# Mutating a minibinder against a phasin domain-containing protein

The target was a phasin domain-containing protein from Gammaproteobacteria.

Target sequence: MSFLTRIEALKDLIQEAVDKGATTVEQIHQTIAAMPLDALEKRGLLEGKASQVRETQAATIGAVYDAIRKVNQEVGDLASGLIESLEDQIAAQKNIGKKD

Starting binder sequence: NKKKKKRAIVKLFLLHTARIILNVVKPNDDDDDDDETKKIKKELKKIFEEVLEKAEELLEEVDPDEETLEALLAALAELEEEASA

Predicted complex (target, then binder):
Amino acid sequence: MSFLTRIEALKDLIQEAVDKGATTVEQIHQTIAAMPLDALEKRGLLEGKASQVRETQAATIGAVYDAIRKVNQEVGDLASGLIESLEDQIAAQKNIGKKD
Amino acid sequence: NKKKKKRAIVKLFLLHTARIILNVVKPNDDDDDDDETKKIKKELKKIFEEVLEKAEELLEEVDPDEETLEALLAALAELEEEASA
């Protein structure tokens, strides 16, 4: 397994870890954001509006993290293209330079 | 320190949630708060420390690394820009 093949596999693992990290952060954010809503409903407030508040909050938070995941994917696609270009250059040099 | 950063992040999350609650409850930013809006503002003030402590406990259990904390701060900055025109 070549050095650049290992780097590509590591890039894929890092990209997946970043994508899962954004999902974990989103879940933390949603859980914390729900706490004031739960407290107000327990006190008999927000009765007719609680569902609207929860939907607005979830959608707003979701859109932010969807944007983060999209940027992460686009960066990963660019990095894969660069690694493939380097692999082609190294393979060409290996076939020529190794005969030394 | 990391504990103070966690507390600041939680405070900002809760303040932004309060803005969303109040915007839904009172979409017109006219002169007067109605009685429901006044009660919600008062109760948010009363529960703020209780909810803050609970959210801090969640972050302590999760024990996020520094990159995760920075991602939470970046998400808060993005929400603040959407709230501002």

All structures and binding outcomes here were computed, with no experimental measurements behind them.

## I20T and V25E

When I20T and V25E were modeled in the binder's first helix, the complex was about as stable as before. Both mutations replaced hydrophobic side chains with polar ones, but neither the starting design nor the variant could be placed reliably on the target. The starting design remained the baseline.

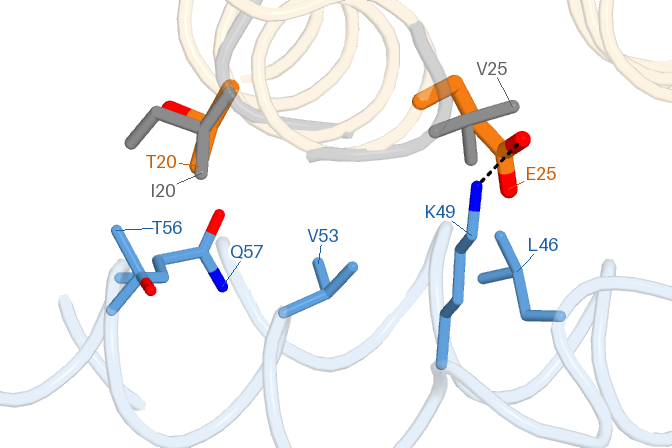
I20T and V25E, with old side chains in gray, new ones in orange, and target L46, K49, V53, T56 and Q57 in blue. In every panel, a dashed line is a polar contact in that particular model; the discussion ignores those that don't recur across predictions.

## L44F and I47V

For the L44F and I47V variant, binding was expected to be on par with the baseline's. The model did assign contacts to these second-helix residues: F44 lay against target P36 and L40, and V47 against target A39 and R43. A defined placement did not amount to an improvement, and neither mutation was kept.

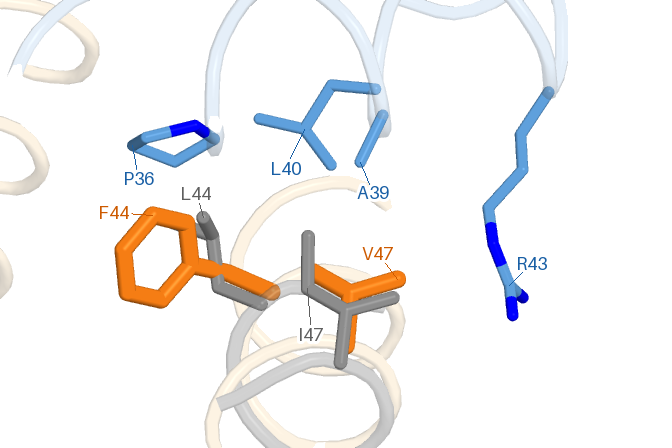
L44F and I47V with target P36, A39, L40 and R43.

## V10M and V51L

With V10M and V51L, the binder was predicted to perform like the baseline. The mutations enlarged hydrophobic side chains in the first and second helices, respectively, but the binding geometry stayed uncertain. Both were set aside.

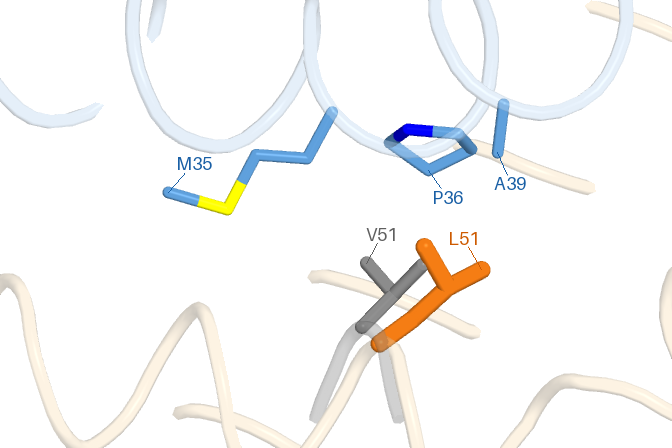
V51L with target M35, P36 and A39.

## I40L and L44I

I40L and L44I rendered the binder neither more nor less potent in predicted binding. These second-helix exchanges moved the branch point of each side chain while preserving its size and hydrophobicity. No dependable interface emerged, and the baseline stood.

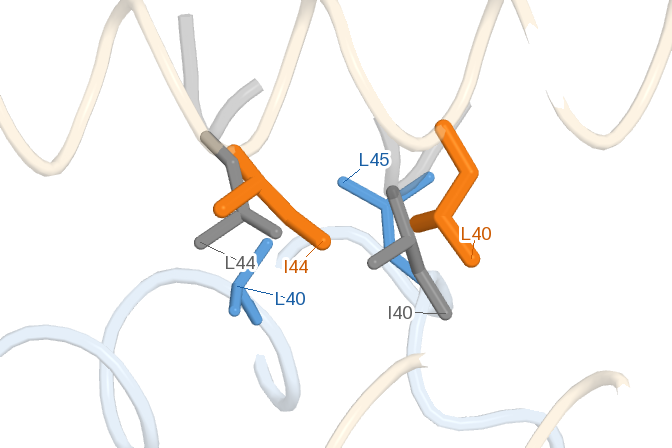
I40L and L44I with target L40 and L45, the old binder superimposed on the new pose.

## T17F and I40N

According to the prediction, T17F and I40N made the binder worse at holding the target. The first helix gained a bulky ring, while the second traded a hydrophobic side chain for an amide. Neither complex was defined well enough to explain the loss, and the pair was dropped.

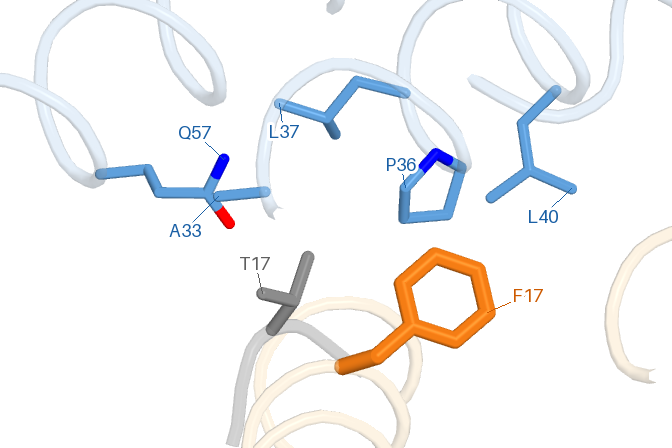
T17F with target A33, P36, L37, L40 and Q57.

## A55G and L72F

When A55G and L72F were modeled, the complex with the target was stabilized. Unlike the baseline, the variant had a well-defined placement, with F72 in the third helix resting on target V25 and G55 in the second grazing target I32.

The aromatic ring may have supplied a hydrophobic anchor, and removing the methyl group at position 55 may have allowed a closer approach. Their contributions could not be separated, and both entered the baseline.

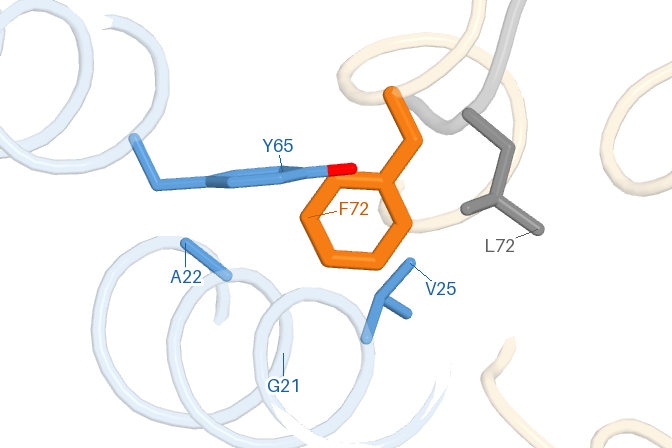
L72F with target G21, A22, V25 and Y65.

## I47V and L79S

Binding of the I47V and L79S variant was expected to roughly match the baseline's. Each smaller side chain retained only a glancing contact, V47 in the second helix with target A39 and S79 in the third with target V64.

Elsewhere, binder E36 lost its salt bridge to target K49, and binder K46 approached the like-charged target R43. New packing between binder F72 and target I68 may have offset these costs. The baseline was retained.

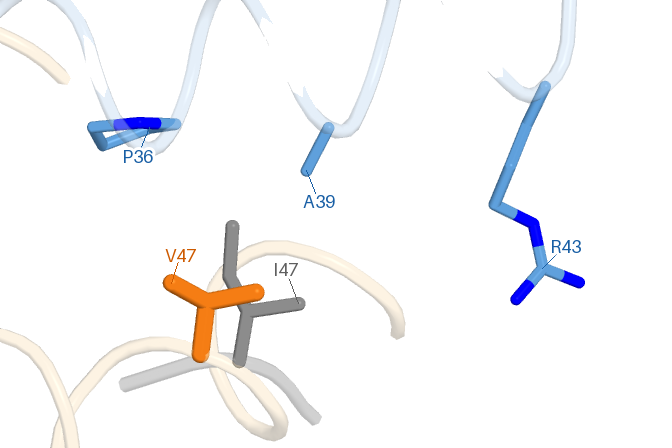
I47V with target P36, A39 and R43.

## T17S

With T17S alone, the binder was predicted to outperform the baseline. In the first helix, threonine had rested on target P36 and hydrogen-bonded to target Q57. Serine preserved that bond, packed against target A33 and added a hydrogen bond to the A33 backbone.

Serine is threonine without a methyl group, so the lesser bulk plausibly let the hydroxyl reach both partners. Binder I21 also gained contact with target V53, and binder I47 with target R43, although the salt bridge from binder E36 to target K49 disappeared. T17S was carried forward.

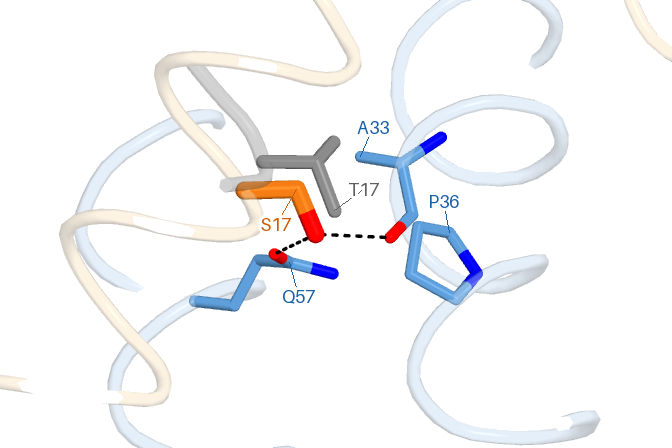
T17S with target A33, P36 and Q57.

## L14E and L79F

L14E and L79F rendered the binder far less potent in predicted binding. In the baseline, first-helix L14 had covered target I32 and P36, and third-helix L79 had met target V64. The variant no longer had a reliable placement at all.

Burying a carboxylate against nonpolar residues is costly, which made L14E a likely contributor, although crowding by F79 could not be excluded. Both were discarded.

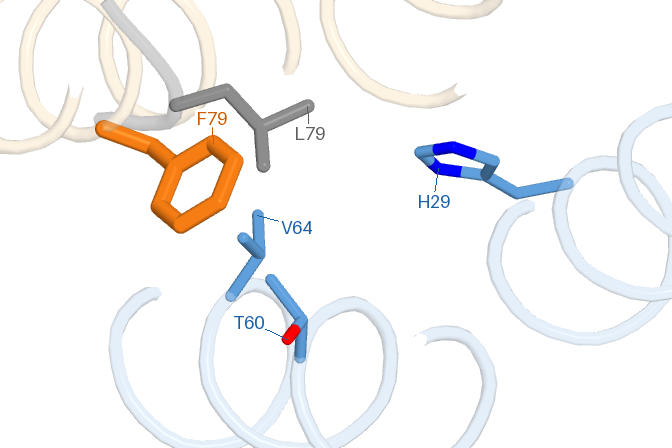
L79F with target H29, T60 and V64.

## I40L, V51L and E67F

According to the prediction, I40L, V51L and E67F weakened the binder's hold on the target. In the second helix, residue 40 switched from target L45 to target L40, while residue 51 stayed on target M35 and P36. In the third, E67 had brushed target V18, but F67 found no lasting partner.

The binder shifted, gaining some contacts but separating its V10, I21 and V62 from target I32, V53 and I28, respectively. The added hydrophobic bulk apparently rearranged the packing without improving it, and the variant was dropped.

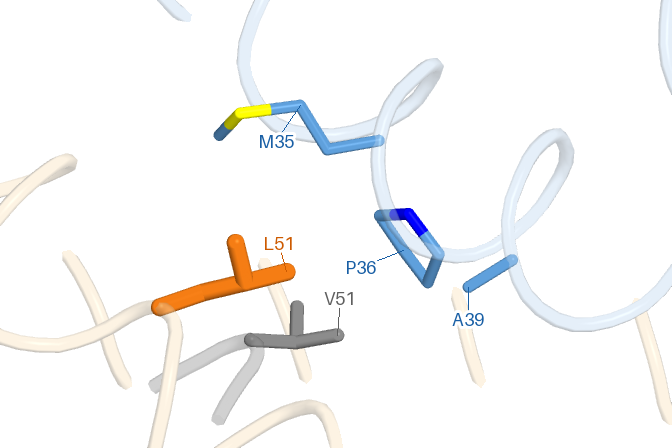
V51L with target M35, P36 and A39.

## V10I, A74S and E82H

When V10I, A74S and E82H were modeled, the complex was greatly destabilized. Despite its larger size, first-helix I10 only skimmed target I32, where valine had packed. In the third helix, S74 lost alanine's contact with target I68, and H82 lost glutamate's faint contacts with target T60 and V64.

Binder V51 also left target P36, and binder L58 left target T31 and I32. Packing thus suffered across all three helices, though no single mutation could be blamed. None was kept.

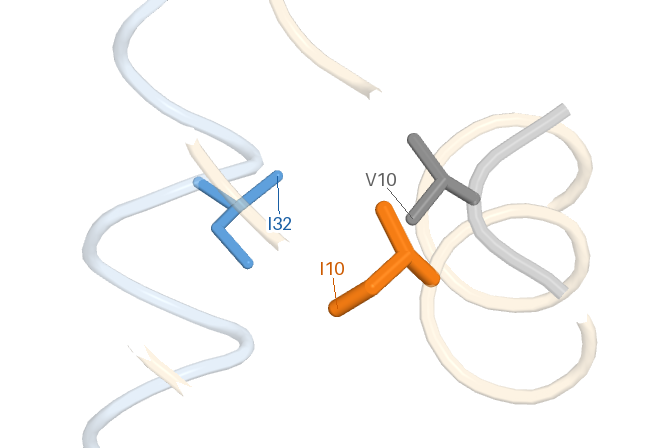
V10I with target I32.

## L14Q, I21V and L44I

For the L14Q, I21V and L44I variant, binding was expected to be weaker than the baseline's. Polar Q14 scarcely reached target I32 and P36. The shorter V21 kept target L40 but exchanged target L37 and V53 for L46, while I44 touched target L45 as well as L40. Binder S17 no longer packed on target A33.

The variant was rejected. Both polar replacements of L14 had now accompanied losses, suggesting a preference for a hydrophobic residue there, although neither was tested alone.

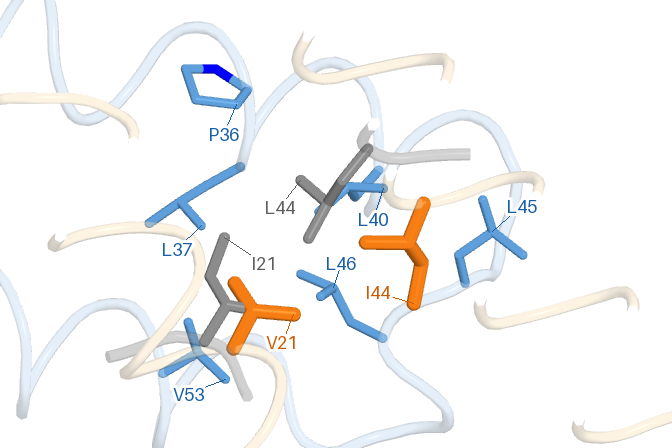
I21V and L44I with target P36, L37, L40, L45, L46 and V53.

## V62A and E67R

With V62A and E67R, the binder performed like the baseline in the prediction. Second-helix A62 still reached target I28, whereas R67 gave up the marginal contact with target V18.

The binder shifted, bringing its L59 onto target I28 and its F72 onto target G21 and A22. Its I47 left target R43, and its T68 and A71 left target V25. Gains and losses seemed to balance, and the baseline was unchanged.

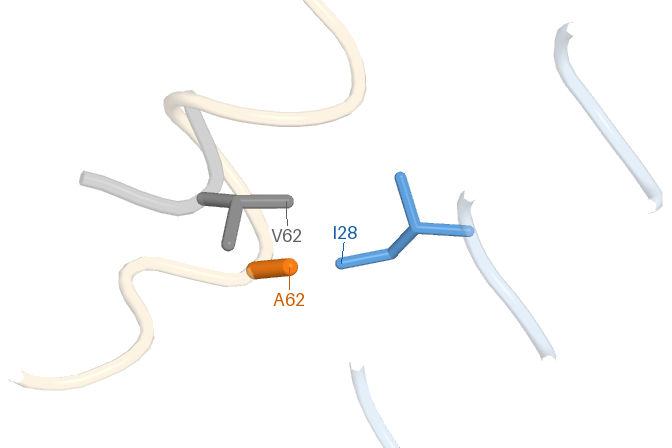
V62A with target I28.

## F13T and L58F

F13T and L58F rendered the binder more potent in predicted binding. First-helix F13 had contacted target H29 and I32, and the smaller T13 sat against target I32 and A33. Second-helix F58 retained leucine's contacts with target T31 and I32 and extended to target I28 and M35.

Binder F72 and L76 now reached target H29, and F72 also met target I32, although binder I40, T68 and A71 lost packing. Removing one ring may have made room for the third helix while adding another broadened the hydrophobic contact. The pair joined the baseline.

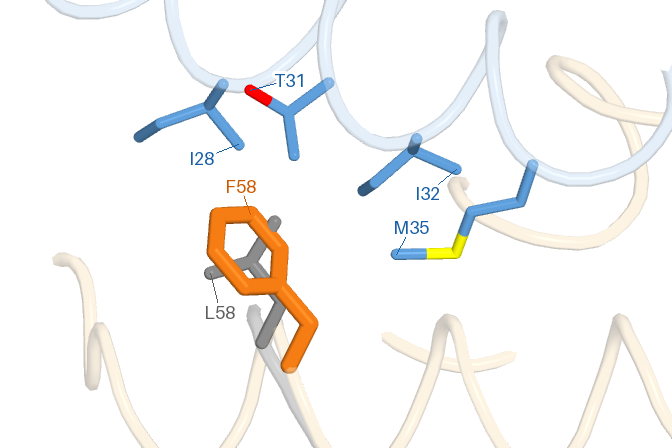
L58F with target I28, T31, I32 and M35.

## L76N and E78I

According to the prediction, L76N and E78I left the binder worse at holding the target. In the third helix, N76 retained little of leucine's contact with target H29, while I78 kept target V64 and added target I68. Neighboring binder L79 lost target T60 and I61.

The new hydrophobic contact apparently did not repay the packing lost around it, and neither mutation was adopted.

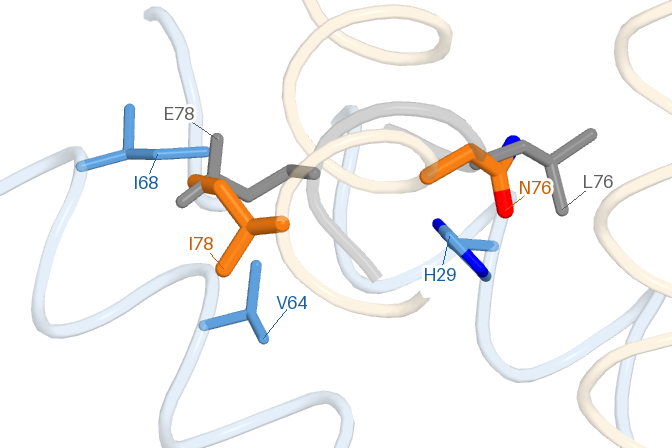
L76N and E78I with target H29, V64 and I68.

## I20F, T68E and A71M

When I20F, T68E and A71M were modeled, the complex was stabilized. First-helix F20 presented a broader side chain to the same target residues as isoleucine: T56, Q57 and T60. In the third helix, T68 and A71 had made only light contacts. E68 now lay against target V25, presumably through its methylene groups, and the long, flexible M71 covered target G21, A22 and V25.

Fuller packing may have outweighed the contacts lost with target K49, V53 and T56 by binder V25, I21 and V24, respectively. All three mutations were kept, with their individual effects unresolved.

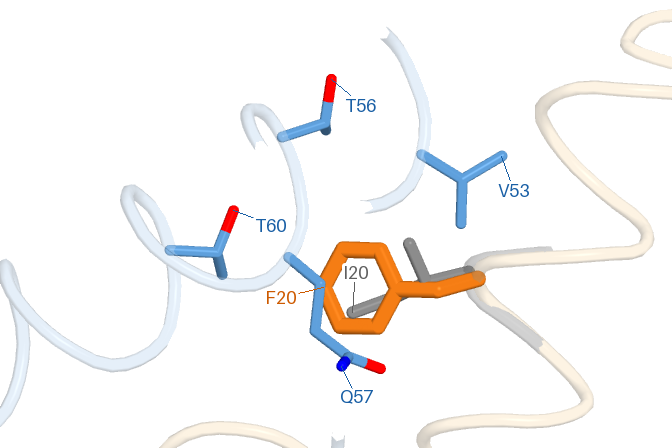
I20F with target V53, T56, Q57 and T60.

## The design with F13T, T17S, I20F, A55G, L58F, T68E, A71M and L72F

The best design combined these mutations. It was predicted to bind far better than the starting design, and its interface was modeled with confidence.

Final binder sequence: NKKKKKRAIVKLTLLHSARFILNVVKPNDDDDDDDETKKIKKELKKIFEEVLEKGEEFLEEVDPDEEELEMFLAALAELEEEASA

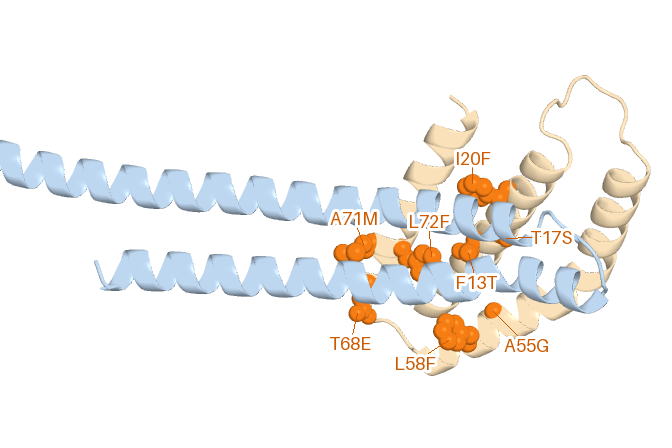
The whole final complex, with the target in pale blue, the binder in pale orange and side chains that differ from the start as orange spheres.

## What the predictions favored

The predictions favored broad hydrophobic coverage of the target's helical surface from G21 to L40. Aromatic binder residues F58 and F72 shared target I28 and I32, flanked by the nonpolar side chains of binder V10, L14, I21, L44, V51, M71 and L76. Binder F20, E78 and L79 covered a second target stretch, from T56 to V64, and binder E36 and E50 formed salt bridges with target K49 and R43.

Near target A33, small side chains were favored. Binder S17, hydrogen-bonded to the target's A33 backbone and to Q57, was the only gain traced to a single mutation; support for T13 came from a pair.

The combined variants argued against polar residues at binder positions 14, 74 and 76, a large ring at 17, and added bulk that displaced existing packing. Larger side chains accompanied predicted gains where they spread over neighboring target surface, as at binder positions 58 and 71.